The target is DESAMIL20_588, a putative regulatory protein from bacteria. The site is a patch of largely hydrophobic strands, bordered by helices and loops that carry charged residues. The binder is an antibody Fv. All structures and binding outcomes here are computed predictions, not laboratory measurements.

Target: MKICVNIGFGSIVNKERVIAILSPDSTPIKKLKDEFKNTGKIIDATKGKKTRAILITDSGHIIMSAIAPQTLAERINET

Starting binder: VH: EVQLLESGGGLVQPGGSLRLSCAASGFTFRDALMSWVRQAPGKGLEWVSAILRSGRRTYYADSVKGRFTISRDNSKNTLYLQMNSLRDEDTAVYYCAKNSLLLSEPHVFDWGQGTLVTVSS VL: DIQMTQSPSSLSASVGDRVTITCQASQDIFILLNWYQQRPGKAPKLLIFEADKLQTGVPSRFSGSGSGTDFTFTISSLQPEDIATYYCQQFTGLPFTFGQGTKLEIK

Here is the predicted structure of the unmutated complex.
């Protein structure tokens, strides 16, 4: 997709709005969920699978994906 | 080796204009978020502007909004800052900064050497 | 916009001392915080990213910790070459705001 990228399980994001991709440890994921659970800023696109990447957007939303960070970066950088 | 080389700074009177350039090498320029950051003499760092990979999304600090325009030419690996209606408080060293998308990559947050802009009567 | 507040604004310490600088965000930024070192007359240099991750080539005496709104930067044993101003920066979203800086001197 030219503008959008698949981040797993039919979830799509505007690739222009992704500013960073992190490789999480399991401990940071629990802490992330606890800190942001009532803010509406977390988007869980894992469908219960292991979180492999955290995407940061220009609006401050944090997206959890079960797709590896390198794969997401390749999809986002695809022209 | 990542290199960011700023140019175009100089002395300009209030109300004048300058165009800064940043020549980039050692990484895939079109894949990076690029920023301008400035530092007034004896002062701290101030984020000025950012531009996303395609150049279609741009962001400005309130202090420069409407006066400065960030742009990029991905075919020339060059970042620009057009500065119009310059004021005394715009006097600073202007740094080009790179943010790579993938944080596990080397040199995710790199800076140039800066170019001095002096706005003075 | 997210405001970043550093403490202290300046400090003096002796070689070998443990130095601690704090940074407080005006809202929750998770772990999305960088620490920079700026030596006199030089461009800033990234030391710590993601609050606690050491950039390649940075000495292990530098460390960072924290999440949410309260962050700490530590030099475990101060060296003469550590004379610099130190800045935190958040990157949860644009604009990427900086702390006001902490000037570190050797007494």
């Amino acid at each position: 997709m030219k503008i959008c990228v698949n981040i797993g399980f039919g979830s799509i994001v505007n690739k222009e709005r992704v500013i960073a991709i992190l490789s999480p440890d399991s401990t940071p994921i629990k802490k992330l969920k606890d800190e942001f659970k009532n803010t509406g800023k977390i988007i869980d696109a894992t469908k219960g699978k292991k979180t492999r990447a955290i995407l940061i957007t220009d609006s401050g939303h944090i997206i959890m994906s079960a797709i590896a960070p390198q794969t997401l970066a390749e999809r986002i950088n695809e022209t | 080796e990542v290199q960011l080389l700023e140019s175009g700074g100089g002395l300009v009177q209030p109300g004048g204009s300058l165009r800064l350039s940043c020549a980039a090498s050692g990484f895939t320029f079109r894949d990076a978020l690029m920023s301008w950051v400035r530092q007034a003499p004896g002062k701290g760092l101030e984020w000025v502007s950012a531009i996303l990979r395609s150049g279609r999304r741009t962001y400005y600090a309130d202090s420069v909004k409407g006066r400065f325009t960030i742009s990029r030419d991905n075919s020339k690996n060059t970042l620009y800052l057009q500065m119009n209606s310059l004021r005394d408080e715009d006097t600073a060293v202007y740094y080009c900064a790179k943010n790579s998308l993938l944080l596990s990559e080397p040199h995710v947050f790199d800076w140039g050497q800066g170019t001095l802009v002096t706005v003075s009567s | 916009d997210i405001q970043m507040t550093q403490s202290p604004s300046s400090l003096s310490a002796s070689v070998g001392d443990r130095v601690t600088i704090t940074c407080q965000a005006s809202q929750d930024i998770f772990i999305l915080l960088n620490w920079y070192q700026q030596r006199p007359g030089k461009a800033p240099k990234l030391l710590i990213f993601e609050a606690d991750k050491l950039q390649t080539g940075v000495p292990s005496r530098f460390s960072g910790s924290g999440s949410g709104t309260d962050f700490t930067f530590t030099i475990s044993s101060l060296q003469p070459e550590d004379i610099a101003t130190y800045y935190c920066q958040q990157f949860t979203g644009l604009p990427f705001t900086f702390g006001q800086g902490t000037k570190l001197e050797i007494k």

H: and L: mark the binder's heavy and light chains, and residues without a prefix are the target's. Numbering runs sequentially along each chain. Each design is built on, and compared with, the best so far, called the reference.

## Design 1

Q: Is H:Tyr59→His + L:Phe91→Trp predicted to outperform the starting binder?

A: Yes, and it becomes the reference. In CDR-H2, histidine keeps tyrosine's hydrogen bond and packing with Asp58. In CDR-L3, tryptophan grazes Ile19 and Ile56 as phenylalanine did, and its larger ring also brushes Ala20 and Leu22. This pair alone cannot show which mutation matters.

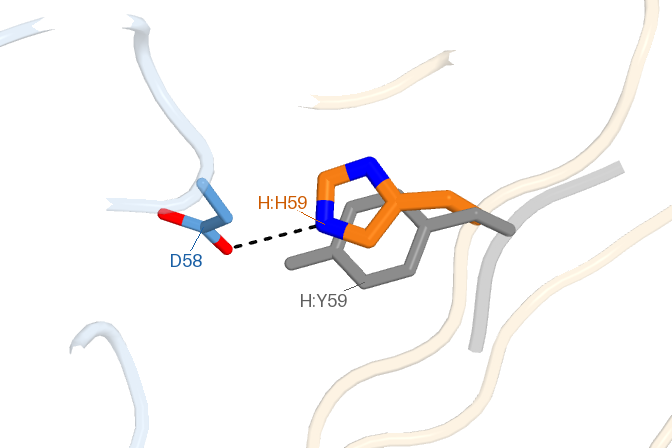
H:Tyr59→His beside Asp58, with the old side chain gray, the new one orange and target residues blue. Here and below, any dashes link polar atoms that lie close in one sampled model; the text counts only contacts that most of the models share.

## Design 2

Q: Consider L:Trp91→Phe. Does it raise, lower or preserve predicted binding?

A: It preserves it, and the reference keeps tryptophan. The smaller ring gives up only faint contact with Ala20 and Leu22. Since this reversal costs little, H:His59 probably accounts for the earlier gain, though its similar contacts do not say why.

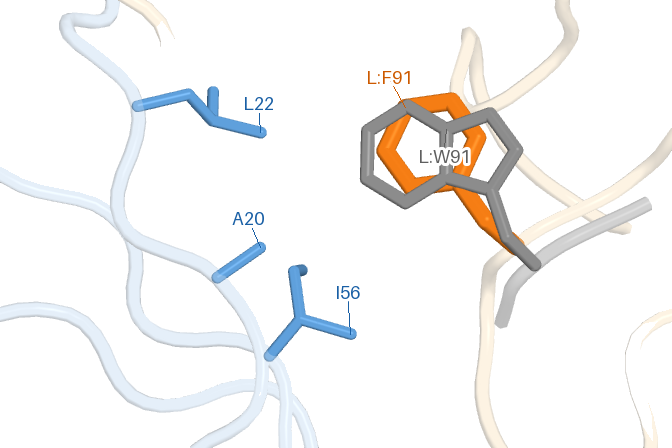
L:Trp91→Phe with Ala20, Leu22 and Ile56.

## Design 3

Q: True or false: H:Asp31→Tyr + H:Leu52→Met boosts predicted affinity.

A: True, and both mutations carry forward. In CDR-H1, tyrosine rests against Asn77 as aspartate did, with more surface to offer. In CDR-H2, leucine lay against Arg17, while methionine spans Glu16 and Arg17, perhaps because its flexible chain can follow their nonpolar stems. The gain, which may come from either mutation, survives the loss of H:Arg56's salt bridge to Glu16.

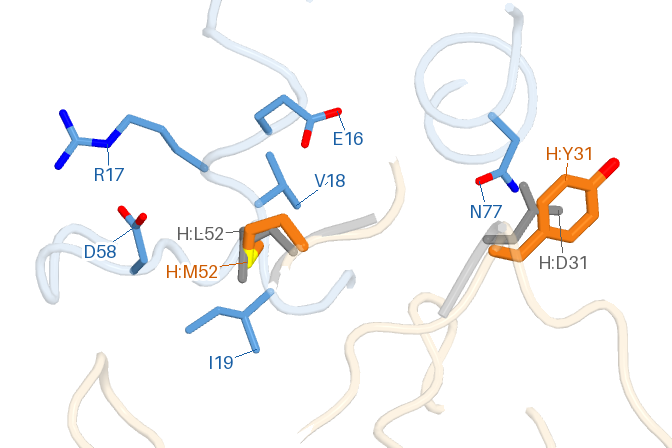
H:Leu52→Met + H:Asp31→Tyr with Glu16, Arg17 and Asn77.

## Design 4

Q: Is H:Leu101→Thr + L:Thr92→Glu expected to help or harm?

A: To harm. In CDR-H3, leucine nestles among Ala20, Ile21, Ala73 and Ile76 and makes a backbone hydrogen bond with Ile21; threonine holds no lasting contact. In CDR-L3, where threonine hardly reached the target, glutamate meets Phe36 and Gly60 and forms a salt bridge with Lys41. That bridge may not repay what CDR-H3 loses.

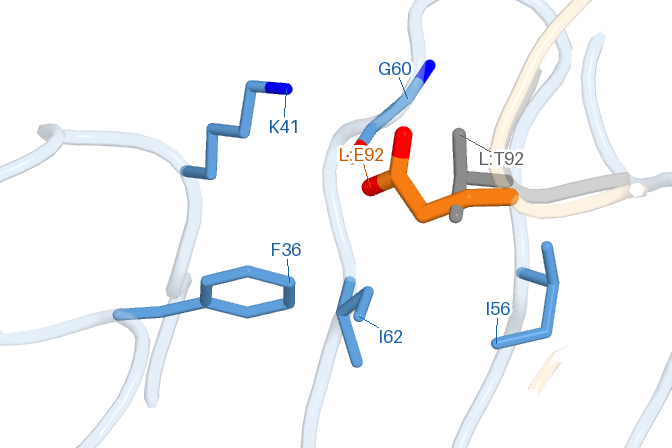
L:Thr92→Glu with Phe36, Lys41 and Gly60.

## Design 5

Q: Does H:Leu101→Lys outperform the reference in modelled binding?

A: No, they perform alike, so leucine stays. Lysine also loses this position's contacts, but neighbouring H:Leu102 takes over the backbone bond to Ile21 and packs against Ile76. That bond is not recovered in the threonine design, which suggests that it matters more than which residue supplies it.

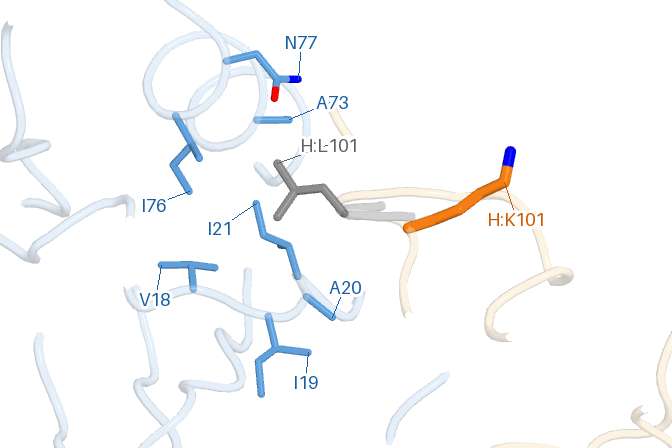
H:Leu101→Lys with Ala20, Ile21, Ala73 and Ile76.

## Design 6

Q: What does L:Phe30→His + L:Gly93→Asp do to predicted binding?

A: It lowers it. In CDR-L1, phenylalanine lies against Thr27, Lys31, Leu32, Phe36 and Ile62. Histidine loses Thr27 and Lys31 and gains a hydrogen bond to Glu35, but a polar ring may suit this oily patch less well. In CDR-L3, aspartate presses on Gly60, which glycine only skimmed, and L:Leu94 loses its backbone bond to Asp58. Either change could be responsible.

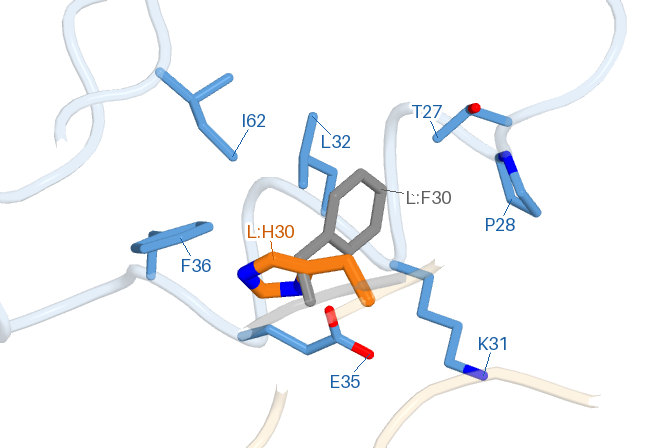
L:Phe30→His with Lys31, Leu32, Glu35, Phe36 and Ile62.

## Design 7

Q: True or false: H:Ser100→Gly + H:Leu103→Arg increases computed affinity.

A: False; it stays level, and the reference stands. Both sit in CDR-H3, where serine and glycine alike scarcely meet the target. Arginine keeps leucine's packing on Ala20 and Leu22 and its backbone bond to Ile21, presumably because its long stem can stand in for a hydrophobic side chain.

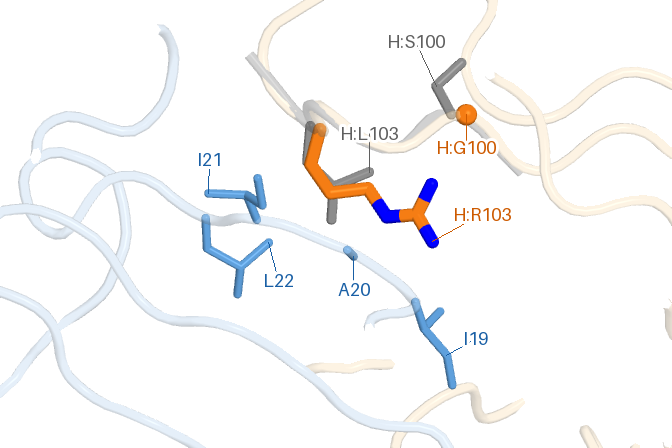
H:Leu103→Arg + H:Ser100→Gly with Ile19, Ala20, Ile21 and Leu22.

## Design 8

Q: Is H:Arg57→Tyr + L:Lys53→Glu harmful or helpful in the prediction?

A: Harmful. In CDR-H2, tyrosine still lies along Glu16 and Arg17, removes a like-charge pairing with Arg17 and adds a hydrogen bond to Asn14. However, it cannot replace arginine's salt bridge to Asp58. In CDR-L2, glutamate drops lysine's packing and hydrogen bond with Ser26. The missing salt bridge is a plausible cause, though not an isolated one.

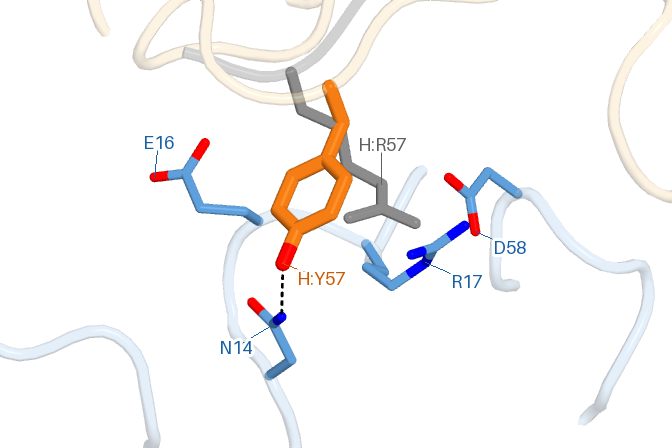
H:Arg57→Tyr with Asn14, Glu16, Arg17 and Asp58.

## Design 9

Q: Is H:Met52→Leu + L:Ala51→Thr predicted to beat the reference?

A: No, it underperforms. Leucine touches Glu16 but gives up Arg17, while neither residue at L:51 in CDR-L2 steadily contacts the target. This supports a role for methionine's reach, although threonine could be acting indirectly on its own loop.

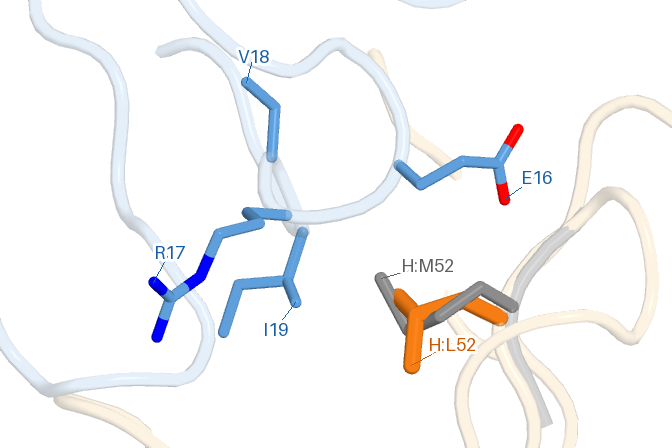
H:Met52→Leu with Glu16, Arg17, Val18 and Ile19.

## Design 10

Q: Consider L:Lys53→Gln. Does predicted binding rise, fall or hold?

A: It holds, and lysine stays. Glutamine loses the packing on Ser26 and the hydrogen bond to its backbone, so these seem dispensable. That points toward H:Arg57 as the important loss in design 8, though a negative charge at L:53 could carry its own cost.

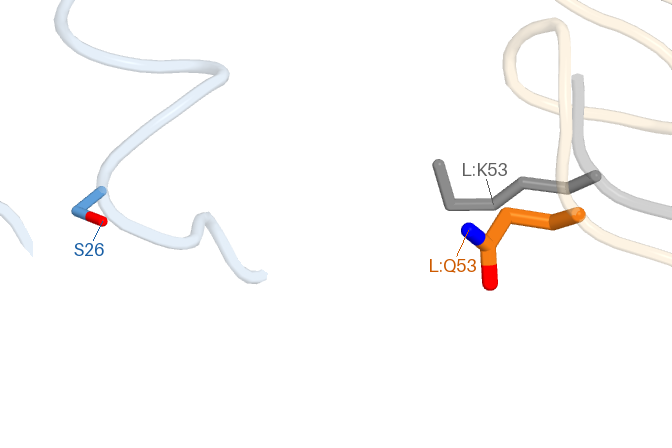
L:Lys53→Gln beside Ser26.

## Design 11

Q: True or false: H:His59→Pro + L:Asp28→Asn boosts expected affinity.

A: False; it goes down. In CDR-L1, asparagine keeps aspartate's contact with Phe36 and removes a negative charge near Glu35, which looks benign. Proline is the likelier cause: it loses histidine's packing and hydrogen bond with Asp58, and its rigid ring may distort the backbone. H:Met52 also shifts from Arg17 to Asp58.

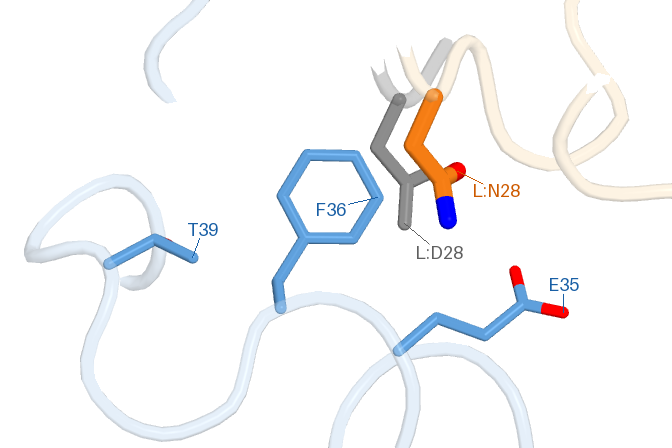
L:Asp28→Asn with Glu35, Phe36 and Thr39.

## Design 12

Q: Should H:Leu33→Tyr + H:Met52→Val help or harm modelled binding?

A: It appears to harm it. In CDR-H1, tyrosine keeps leucine's contact with Ile19 and adds packing and a hydrogen bond with Asp58. Short, branched valine reaches Glu16 but not Arg17, echoing design 9. Shortening H:52 may be the problem, but the bulky tyrosine cannot be ruled out.

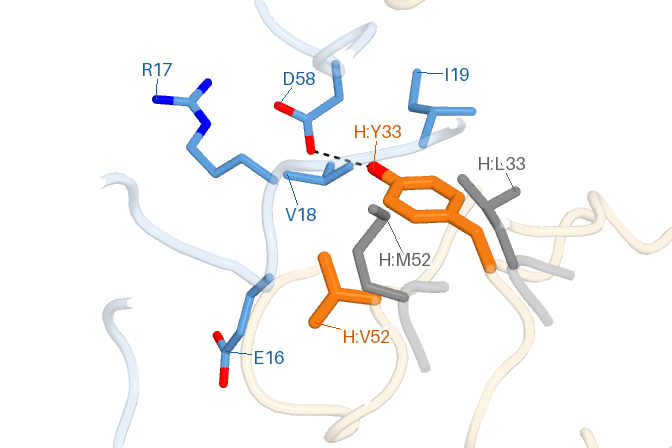
H:Met52→Val + H:Leu33→Tyr with Glu16, Arg17, Ile19 and Asp58.

## Design 13

Q: Does H:Met52→Lys + L:Gly93→Lys outperform the reference in predicted binding?

A: No, it falls far short. H:Lys52 trades methionine's packing for a hydrogen bond to the Glu16 backbone and a salt bridge with Asp58. Meanwhile H:Arg57 loses its own bridge to Asp58 and H:His59 its hydrogen bond, so the new charge seems to displace established partners. L:Lys93 meets Ser59 where glycine only skimmed the surface, and may share the blame.

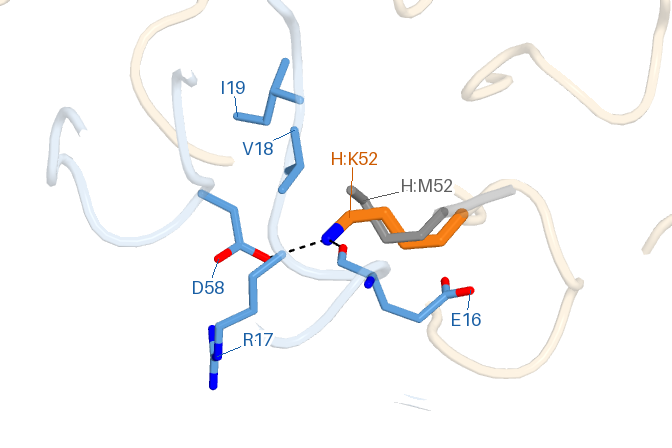
H:Met52→Lys with Glu16, Arg17 and Asp58.

## Design 14

Q: Consider H:Leu101→Lys + L:Ile31→Leu. Is binding predicted to rise, fall or hold?

A: To hold, so neither mutation is kept. Lysine again loses its grip, and H:Leu102 again takes over the Ile21 backbone bond and the Ile76 contact. In CDR-L1, leucine reaches Pro28 and Lys31 where isoleucine only brushed Thr27, with no evident benefit.

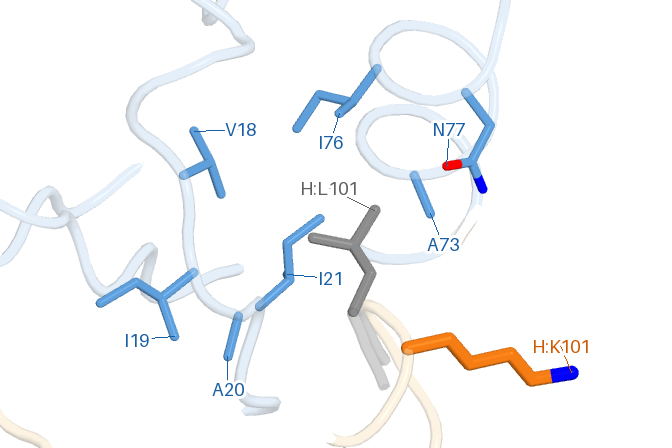
H:Leu101→Lys with Ala20, Ile21, Ala73 and Ile76.

## Design 15

Q: True or false: L:Leu32→Val raises predicted affinity.

A: False; it stays level, and leucine remains. Both side chains rest on Ile56 from CDR-L1, while nearby L:Phe30 shifts from Thr27 toward Pro28 and Ile54. A smaller hydrophobic residue seems sufficient here.

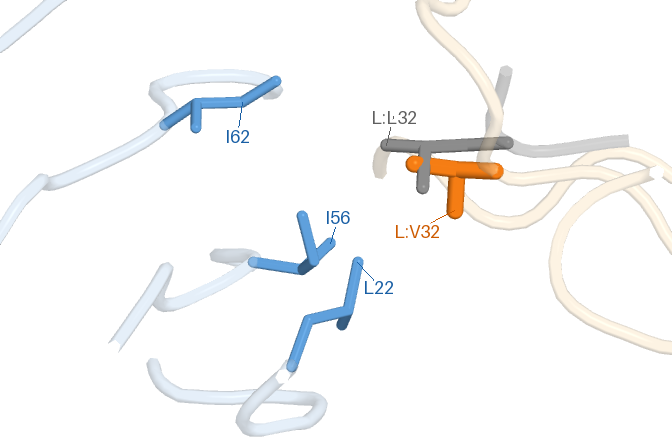
L:Leu32→Val with Leu22, Ile56 and Ile62.

## Design 16

Q: Is L:Lys53→Arg predicted to be harmful or helpful?

A: Neither, so the reference is unchanged. Arginine keeps the positive charge but loses the Ser26 contacts. As with glutamine, the result suggests that this peripheral interaction contributes little.

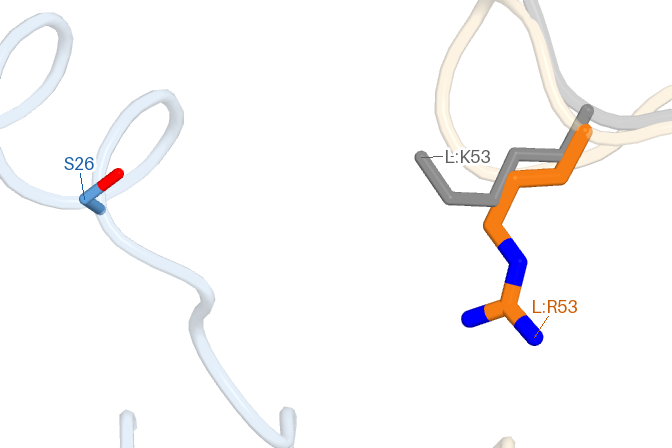
L:Lys53→Arg beside Ser26.

## Design 17

Q: Is H:Arg53→Lys + L:Phe30→Ile expected to outperform the reference?

A: No, it underperforms. In CDR-H2, arginine's broad tip donates hydrogen bonds to the backbone of Lys15 and Val18. Lysine abandons these for a salt bridge with Glu16, plus packing and a hydrogen bond at Ile76. Isoleucine keeps Phe36 and Ile62 but loses Thr27, Lys31 and Leu32. Both mutations keep the general chemistry and change the shape, and either could explain the decline.

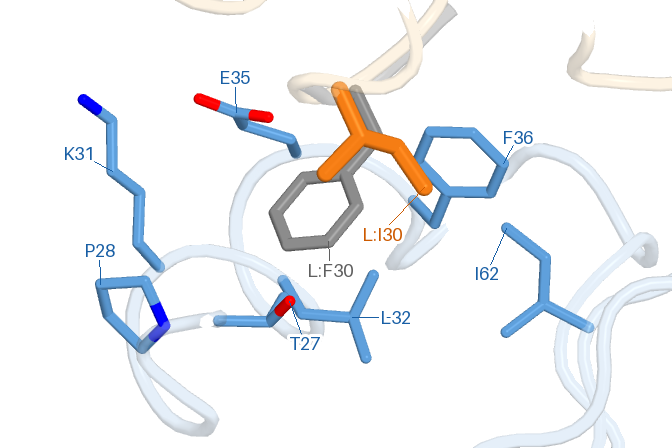
L:Phe30→Ile with Thr27, Lys31, Leu32, Phe36 and Ile62.

## Design 18

Q: Consider H:Leu103→Met. Does it raise, lower or preserve predicted binding?

A: It raises it, and this becomes the reference. Methionine retains the Ile21 backbone bond and the packing on Ala20 and Leu22, and now packs against Ile21 too. Its flexible, nonpolar chain probably fits the strand more closely, a contact that neither leucine nor arginine makes. Elsewhere, H:Leu102 gains Gln70, and L:Asp28 moves away from the like-charged Glu35.

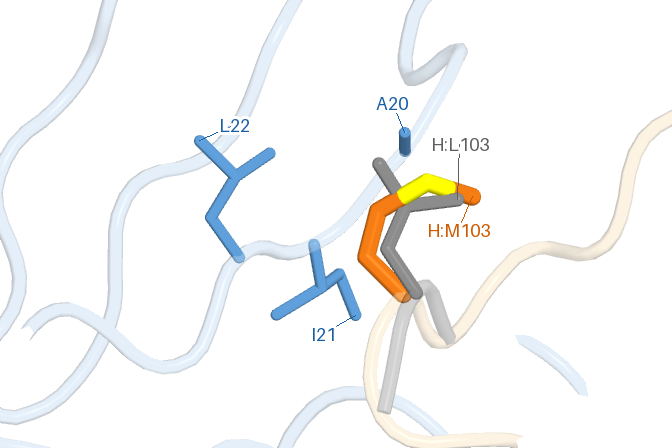
H:Leu103→Met with Ala20, Ile21 and Leu22.

## The resulting binder

Design 18 is the best overall, predicted to bind far better than the start and modelled with a confident interface. It carries H:Asp31→Tyr + H:Leu52→Met + H:Tyr59→His + H:Leu103→Met + L:Phe91→Trp.

Final binder: VH: EVQLLESGGGLVQPGGSLRLSCAASGFTFRYALMSWVRQAPGKGLEWVSAIMRSGRRTHYADSVKGRFTISRDNSKNTLYLQMNSLRDEDTAVYYCAKNSLLMSEPHVFDWGQGTLVTVSS VL: DIQMTQSPSSLSASVGDRVTITCQASQDIFILLNWYQQRPGKAPKLLIFEADKLQTGVPSRFSGSGSGTDFTFTISSLQPEDIATYYCQQWTGLPFTFGQGTKLEIK

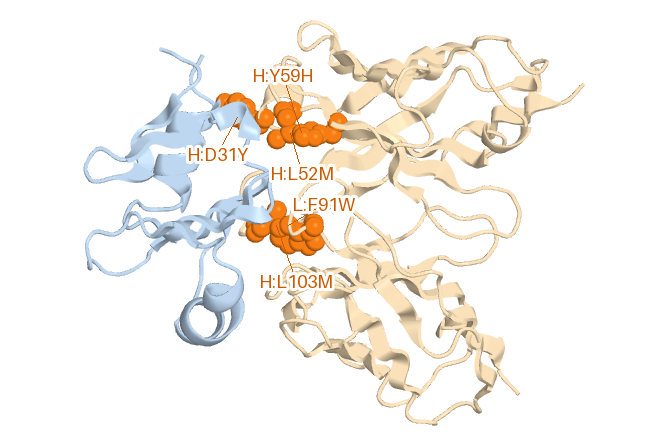
The final complex, with the target pale blue, the binder pale orange and side chains that differ from the start as orange spheres.

## What the target wants

The predictions favor a CDR-H3 that pairs with the backbone of Ile21 and covers the surrounding hydrophobic surface. Methionine is the best residue tried at H:103. Leucines serve at H:101 and H:102, although H:101 tolerates lysine when its neighbour takes over the backbone bond.

At the charged edge, they favor a long, uncharged methionine at H:52 across Glu16 and Arg17, arginine at H:53 for the backbone of Lys15 and Val18, and H:Arg57 and H:His59 engaging Asp58. Tyrosine at H:31 accompanies a gain beside Asn77. On the light chain, they favor phenylalanine at L:30 against Leu32, Phe36 and Ile62. These preferences come mostly from paired mutations and are therefore less certain. L:32, L:53 and L:91 accept conservative changes.

The predictions argue against shortening or charging H:52, putting proline at H:59, and shrinking L:30 or making it polar. They also discourage trading established packing or backbone bonds for new polar contacts: every design whose mutations add a salt bridge loses something else and is predicted to bind less well.